# A nanobody at the surface of a HIT family protein

The starting design was a 122-residue nanobody (VHH) that sat against its target, a histidine triad (HIT) family protein, using all three of its CDR loops. Structures and outcomes alike came from computer prediction, and nothing was measured at the bench.

Target sequence: MNDCIFCKIIKGDIPSYTVYENDDVKAFLDTNPNADGHVLVVPKTHYENLFDTPDEMLTKMIDTIKTEIYPLLKEKLHVDGLTICQNNFHGQEVKHFHIHLIPRYKQDAFKCTFDESQVHPVADTYEKLKD

Starting nanobody: QVQLVESGGGLVQPGGSLRLSCAASGFSITNFYLTWVRQAPGKGPEWIADILADEPRIRDDSTKGRFTISRDNAKNTLYLQMTSLKPEDTALYYCTAIGLGGGGFGGLSDYRGPGTQVTVSS

Residues are numbered sequentially along each chain, not by an antibody scheme, and every substitution is in the binder.

One side of the interface centered on the target loop from Asp13 to Tyr17. The binder's Tyr33, Trp47, Leu52 and Ala53 rested against this loop, while its Arg57 and Arg59 hydrogen-bonded to the backbone of target Asp13. On the other side, a glycine-rich CDR3 made backbone hydrogen bonds to target Asp30, Thr31, Asn32, Asn34, Asn87 and Glu93, with binder Leu100 and Phe105 adding nonpolar contact. Each step was made on, and compared with, the working design, meaning the best one so far.

## Around target Asp13 and Pro15, and along CDR3

Step 1, Tyr33Phe+Ile98Val+Gly103Asn, was computed to be unfavorable. Tyr33 in CDR1 had lain against target Ile14 and Pro15. In CDR3, Ile98 had grazed target Ile5, and the Gly103 backbone had bonded to target Asp30. The variant could not be placed reliably, so the lost hydroxyl, the shortened side chain and the added amide all remained possible causes.

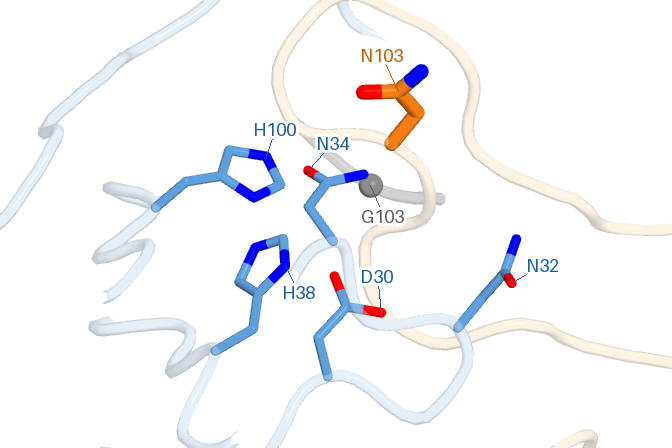
Gly103Asn, with the old residue in gray, the new one in orange, and target residues including Asp30, Asn32 and Asn34 in blue. Dashes in these pictures mark polar contacts in a single prediction; the discussion ignores those that don't recur across predictions.

Step 2 made Arg57Phe, and predicted binding was weaker. This CDR2 arginine had both bonded to the backbone of target Asp13 and leaned on target Pro15. The new pose was uncertain, but a phenyl ring has no donor with which to replace that hydrogen bond.

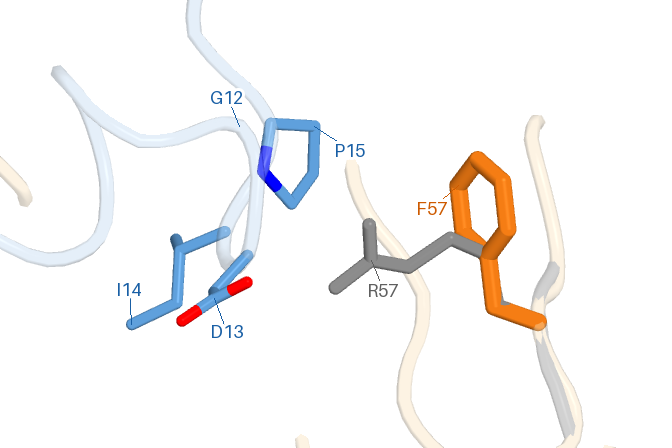
Arg57Phe laid onto the earlier design's pose, beside target Gly12, Asp13, Ile14 and Pro15.

In step 3, Asn31Ser+Tyr33Phe+Phe105Tyr was expected to reduce affinity. Asn31 in CDR1 had bonded to the backbone of target Thr31, and binder Phe105 had nestled among target Cys85, Phe110 and Cys112. Serine may have been too short, or a hydroxyl unwelcome in that nonpolar patch, but without a dependable pose none of the three substitutions could be singled out.

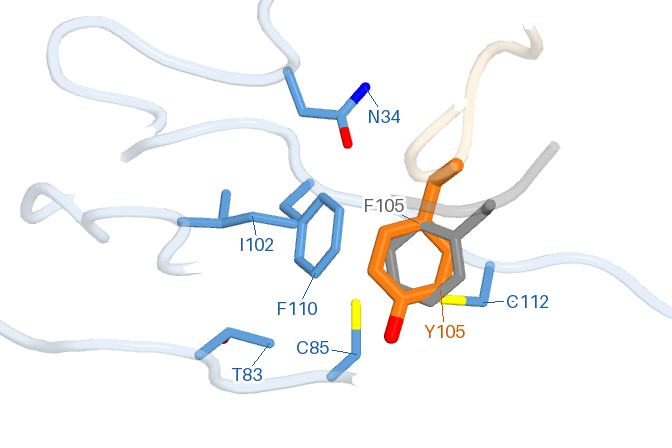
Phe105Tyr among target residues including Cys85, Ile102, Phe110 and Cys112.

Step 4, Asn31Tyr+Arg57Trp+Gly107Arg, left the nanobody less likely to bind, by the model. The original residues had hydrogen-bonded to target Thr31, Asp13 and Glu93, respectively. Added bulk could have disturbed any of these links, and the prediction settled on no clear arrangement.

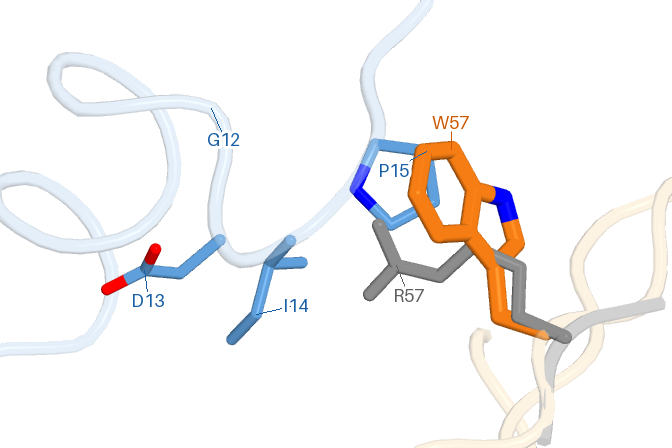
Arg57Trp overlaid on the earlier design's pose, with target Gly12 through Pro15.

Arg57Tyr, in step 5, was predicted to be damaging and gave no trustworthy pose. Tyrosine can donate a hydrogen bond, but a hydroxyl on a rigid ring was probably a poor stand-in for the flexible, charged group that had reached target Asp13.

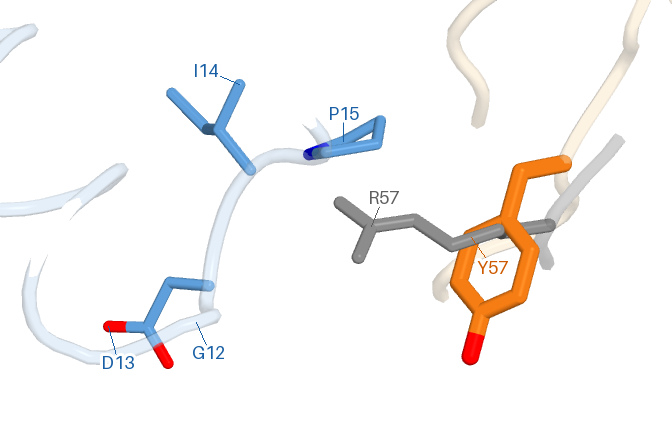
Arg57Tyr next to target Gly12, Asp13, Ile14 and Pro15.

Step 6, Arg57Met, also weakened predicted binding, and its placement was unresolved. Methionine is long and flexible but lacks arginine's charge and donors. Taken together, the single substitutions at this position suggested that nonpolar bulk near target Pro15 could not replace arginine's hold on the loop backbone. The starting sequence remained the working design.

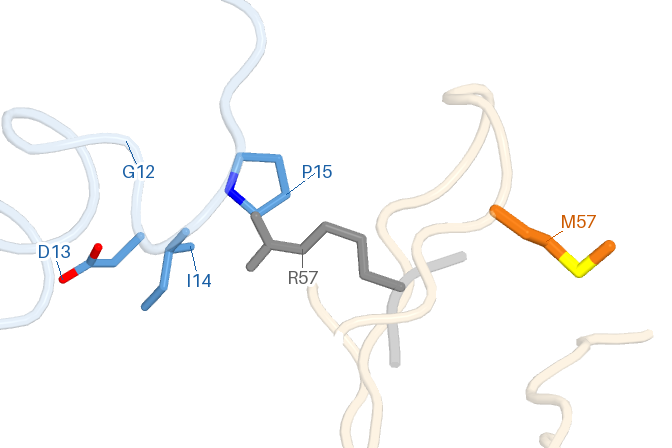
Arg57Met superimposed on the earlier design's pose, near target Gly12 through Pro15.

## Target Tyr17 and the patch around Ile5

Step 7 combined Ala53Gly+Gly107Pro+Ser109Lys and was computed to be favorable. In CDR2, Ala53 had rested against target Tyr17, whereas Gly53 made a backbone hydrogen bond to it. In CDR3, Pro107 gave up glycine's bond to target Glu93 and kept only a faint contact, Lys109 brushed target Asn32, and the unchanged Leu108 gained contact with target Val94. Removing a methyl may have let CDR2 approach more closely, and proline may have stiffened CDR3, but their contributions were not separated. All three substitutions were carried forward.

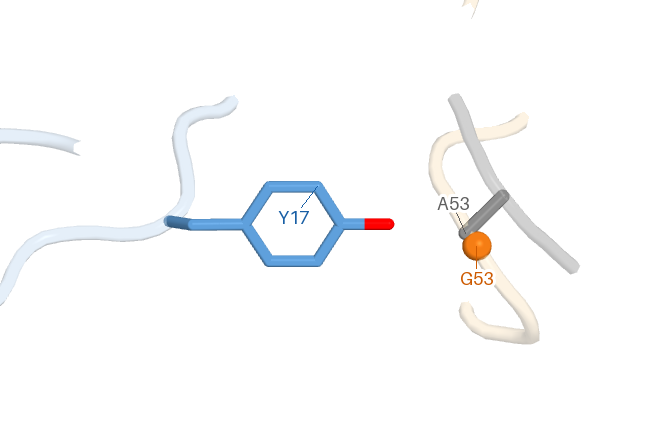
Ala53Gly beside target Tyr17.

With Leu52Ile in step 8, predicted binding was far weaker. Leu52 in CDR2 had spanned target Pro15, Ser16 and Tyr17, and the variant had no reliable placement. Isoleucine is the same size but branches closer to the backbone, so this site appeared to depend on shape as well as hydrophobicity.

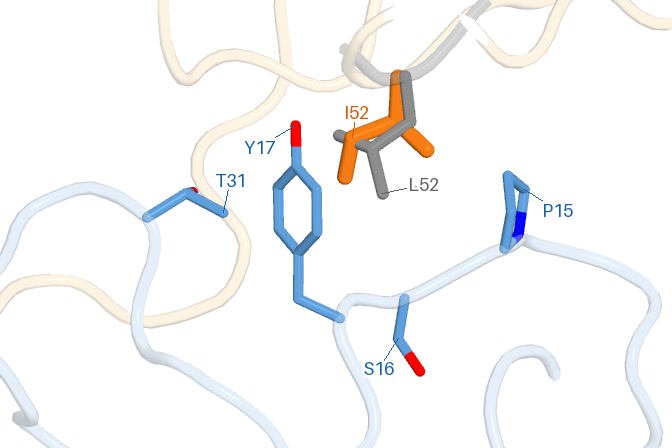
Leu52Ile with target Pro15, Ser16, Tyr17 and Thr31.

Step 9, Tyr33Phe+Leu52Phe+Phe105Gly, was predicted to be severely damaging. It altered two residues that had lain on target Pro15 and removed the ring that had met target Phe110 and Cys112. Crowding on one side and an empty space on the other were both plausible, but the pose was too uncertain to tell.

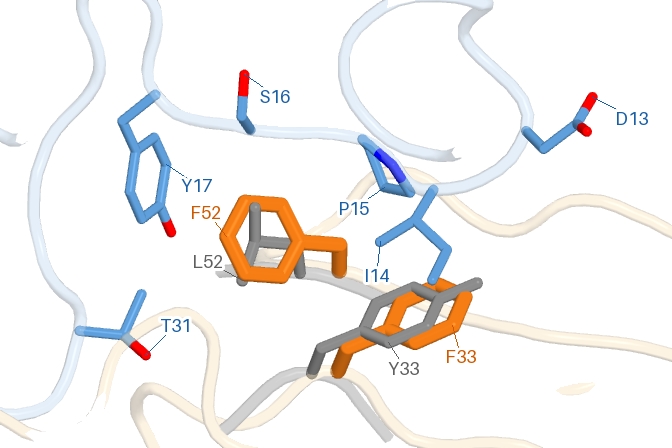
Leu52Phe and Tyr33Phe with target Asp13 through Tyr17, and target Thr31.

Ile98Leu, step 10, was expected to enhance affinity and joined the working design. At the base of CDR3, Ile98 had by then no consistent contact with the target, while Leu98 lightly touched target Ile5, in a helix, and target Ile14. Moving the branch outward may have improved the fit to this nonpolar patch, although such light contacts were only a partial explanation.

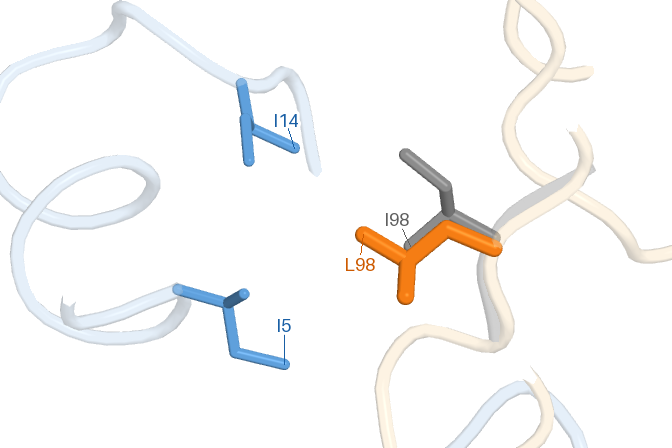
Ile98Leu near target Ile5 and Ile14.

## The target loop from Asp30 to Asn34

Step 11, Gly99Asn, was computed to be unfavorable. Glycine had skimmed target Ile5 and Thr31, whereas asparagine settled against target Asn32, and contacts shifted along CDR3. Binder Leu100 stopped resting on target Thr31, binder Gly102 switched its bond from target Asn32 to Asp30, and binder Gly103 lost its own bond to that aspartate. New contacts from binder Phe105 to target Cys85 and Ile102 evidently did not compensate.

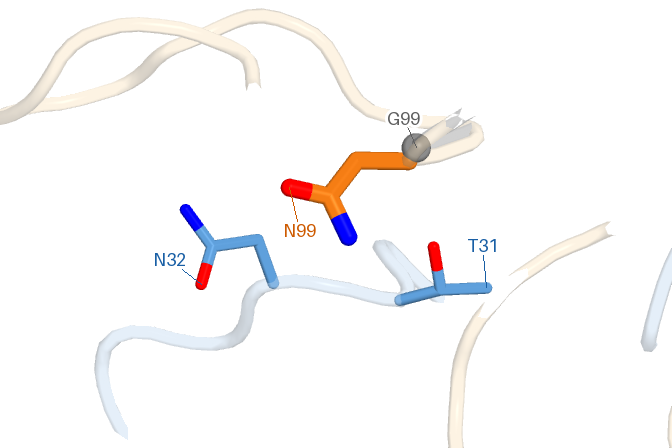
Gly99Asn beside target Thr31 and Asn32.

In step 12, Gly103Gln made the nanobody much less likely to bind, by the model. The glycine backbone had bonded to target Asp30 and to the backbone of target Asn32. Glutamine merely lay against that asparagine, and binder Gly102 lost its bond as well. A side chain here seemed to disturb the close fit between the loops.

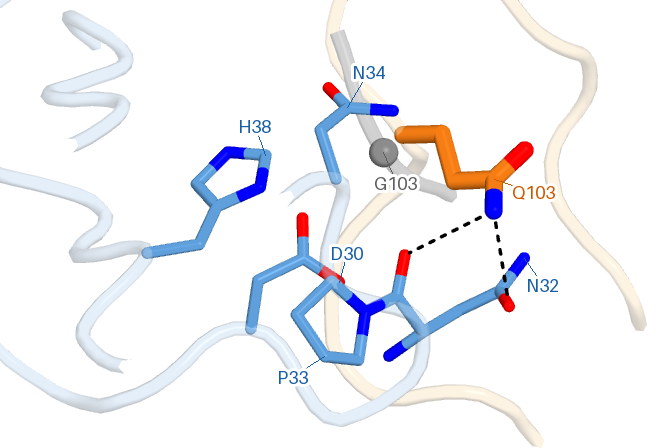
Gly103Gln with target Asp30, Asn32, Pro33, Asn34 and His38.

Asn31Asp, in step 13, was predicted to be tolerated, with no clear gain, and was not kept. In the working design this CDR1 asparagine simply rested on target Thr31, and aspartate touched it more lightly. A negative charge on a side chain of similar size apparently mattered little there.

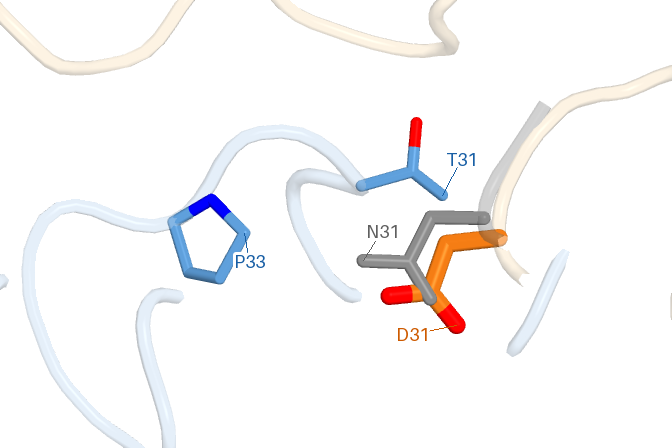
Asn31Asp near target Thr31 and Pro33.

## CDR3 between target Asn32 and His100

Step 14, Gly102Tyr, left predicted binding about the same. The backbone bond moved from target Asn32 to Asp30, and the tyrosine hydrogen-bonded to target Asn87, His98 and His100 while pressing against both histidines and target Glu93 and Val94. Binder Leu108 gained a backbone bond to target Glu93, but binder Leu100 no longer rested on target Thr31. The cost of stripping water from polar groups may have offset the new contacts. Glycine stayed in the working design.

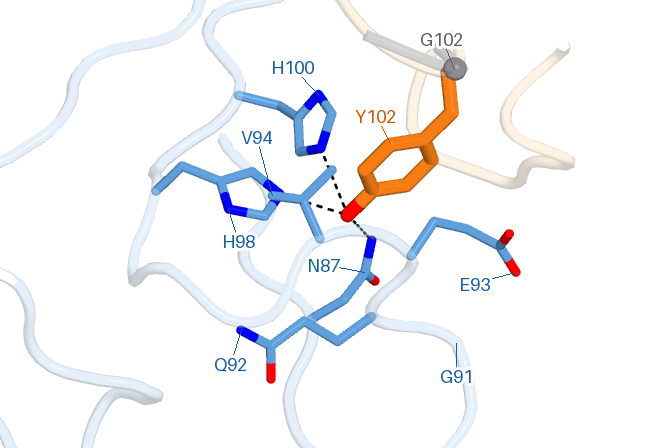
Gly102Tyr among target residues including Asn87, Glu93, Val94, His98 and His100.

Gly103Tyr, step 15, was expected to reduce affinity sharply. No convincing pose emerged. A large ring was presumably hard to accommodate where the glycine backbone had bonded to target Asp30 and Asn32.

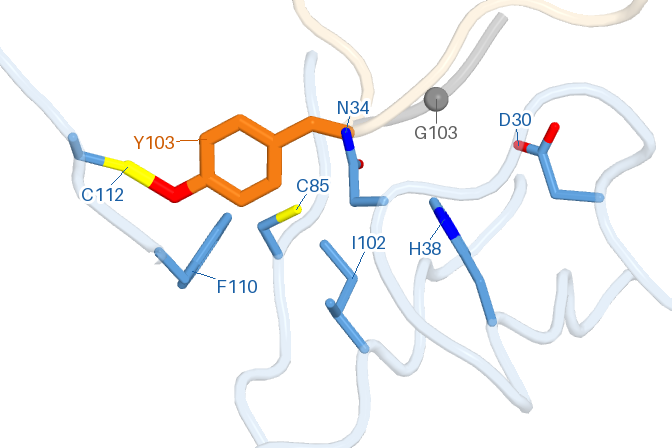
Gly103Tyr with target residues including Asp30, Asn34, His38 and Phe110.

Step 16, Gly104Ala, was predicted to be advantageous and was carried forward. Alanine preserved the backbone bonds to target Asn34 and Asn87 and added contact with His100, on a target strand. Its methyl group probably filled a small space without displacing the loop, and it may also have reduced the flexibility that CDR3 had to give up on binding.

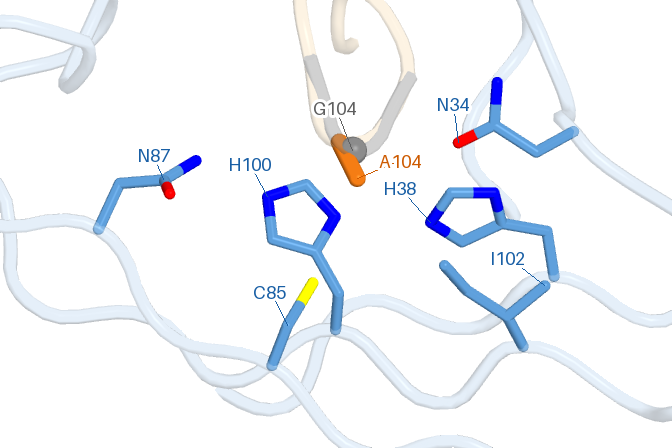
Gly104Ala among target residues including Asn34, Asn87 and His100.

Step 17 introduced Gly103Lys, and predicted binding was weaker. Lysine retained the backbone bonds to target Asp30 and Asn32, lay along target Asn32 and Asn34, and bonded to the backbone of target Pro33. Binder Gly102 switched its bond from target Asn32 to Asp30. These contacts did not explain the decline. Since every replacement of Gly103 fared worse, the position may favor a backbone shape that glycine adopts with the least strain.

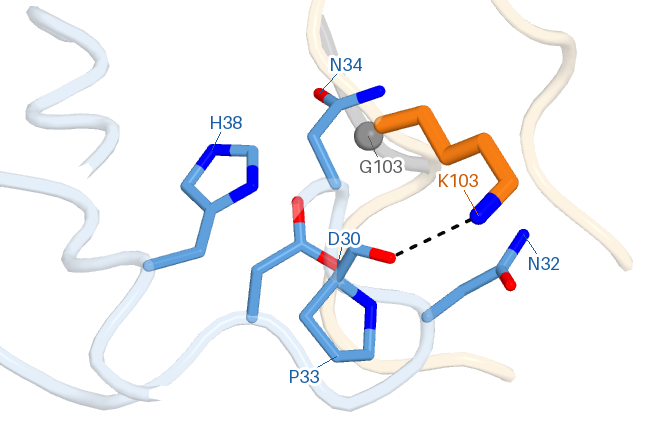
Gly103Lys beside target Asp30, Asn32, Pro33, Asn34 and His38.

Leu52Tyr+Gly101Leu+Gly102Gln, in step 18, was computed to be strongly unfavorable. Binder Leu52 had fitted against target Pro15 through Tyr17. In CDR3, Gly101 had lightly touched target Asp30, Thr31, Asn32 and Leu40, and Gly102 had bonded to target Asn32. All three residues grew larger, which made crowding plausible, but the variant could not be positioned well enough to locate it.

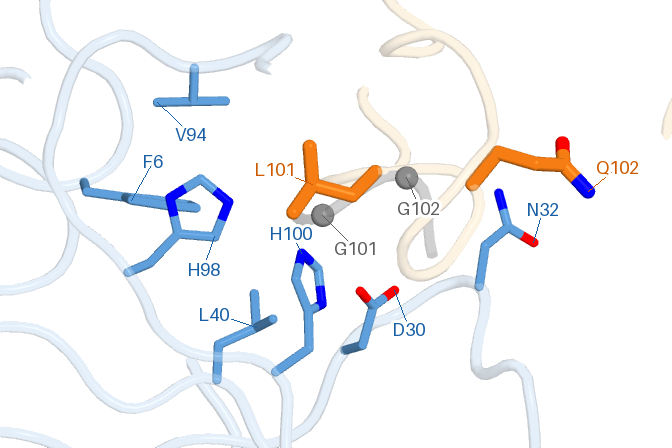
Gly101Leu and Gly102Gln with target residues including Phe6, Asp30, Asn32, Leu40 and His100.

## The whole interface

The best design overall was the one from step 16, carrying Ala53Gly+Ile98Leu+Gly104Ala+Gly107Pro+Ser109Lys. Its predicted binding was far stronger than that of the start, and its interface was modelled with confidence.

Final nanobody: QVQLVESGGGLVQPGGSLRLSCAASGFSITNFYLTWVRQAPGKGPEWIADILGDEPRIRDDSTKGRFTISRDNAKNTLYLQMTSLKPEDTALYYCTALGLGGGAFGPLKDYRGPGTQVTVSS

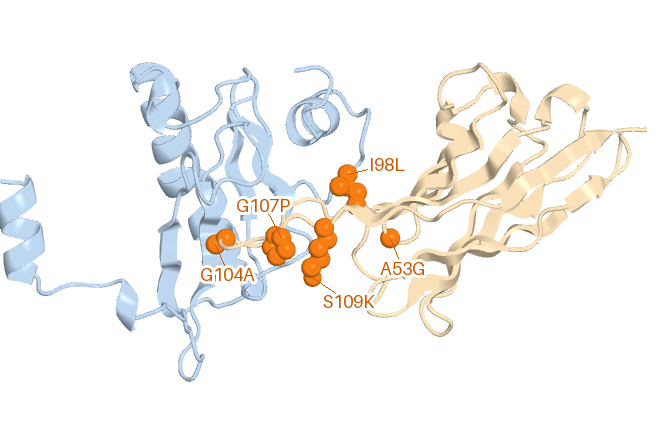
The final complex, with the target in pale blue, the binder in pale orange, and side chains that differ from the start as orange spheres.

Along the target loop from Gly12 to Tyr17, the predictions favored a binder that paired closely fitting side chains with hydrogen bonds to the target backbone. Binder Tyr33 and Leu52 supplied the fit, and Arg57 and Arg59 supplied donors. Isoleucine at position 52 and aromatic residues or methionine at position 57 were choices to avoid. Binder Gly53, Pro107 and Lys109 were supported only as a set, and Tyr33 was never changed alone.

In CDR3, the predictions favored a slim loop whose backbone could reach target Asp30 through Asn34. That meant keeping glycine at binder positions 99 and 103 and placing alanine at 104. Leucines at binder positions 98, 100 and 108, together with Phe105, met the surrounding nonpolar surfaces. Binder positions 31 and 102 accepted aspartate and tyrosine, respectively, without benefit. Added bulk at 99 or 103 was disfavored even when it made new contacts, whereas the favorable single substitutions were small and left the existing hydrogen bonds in place.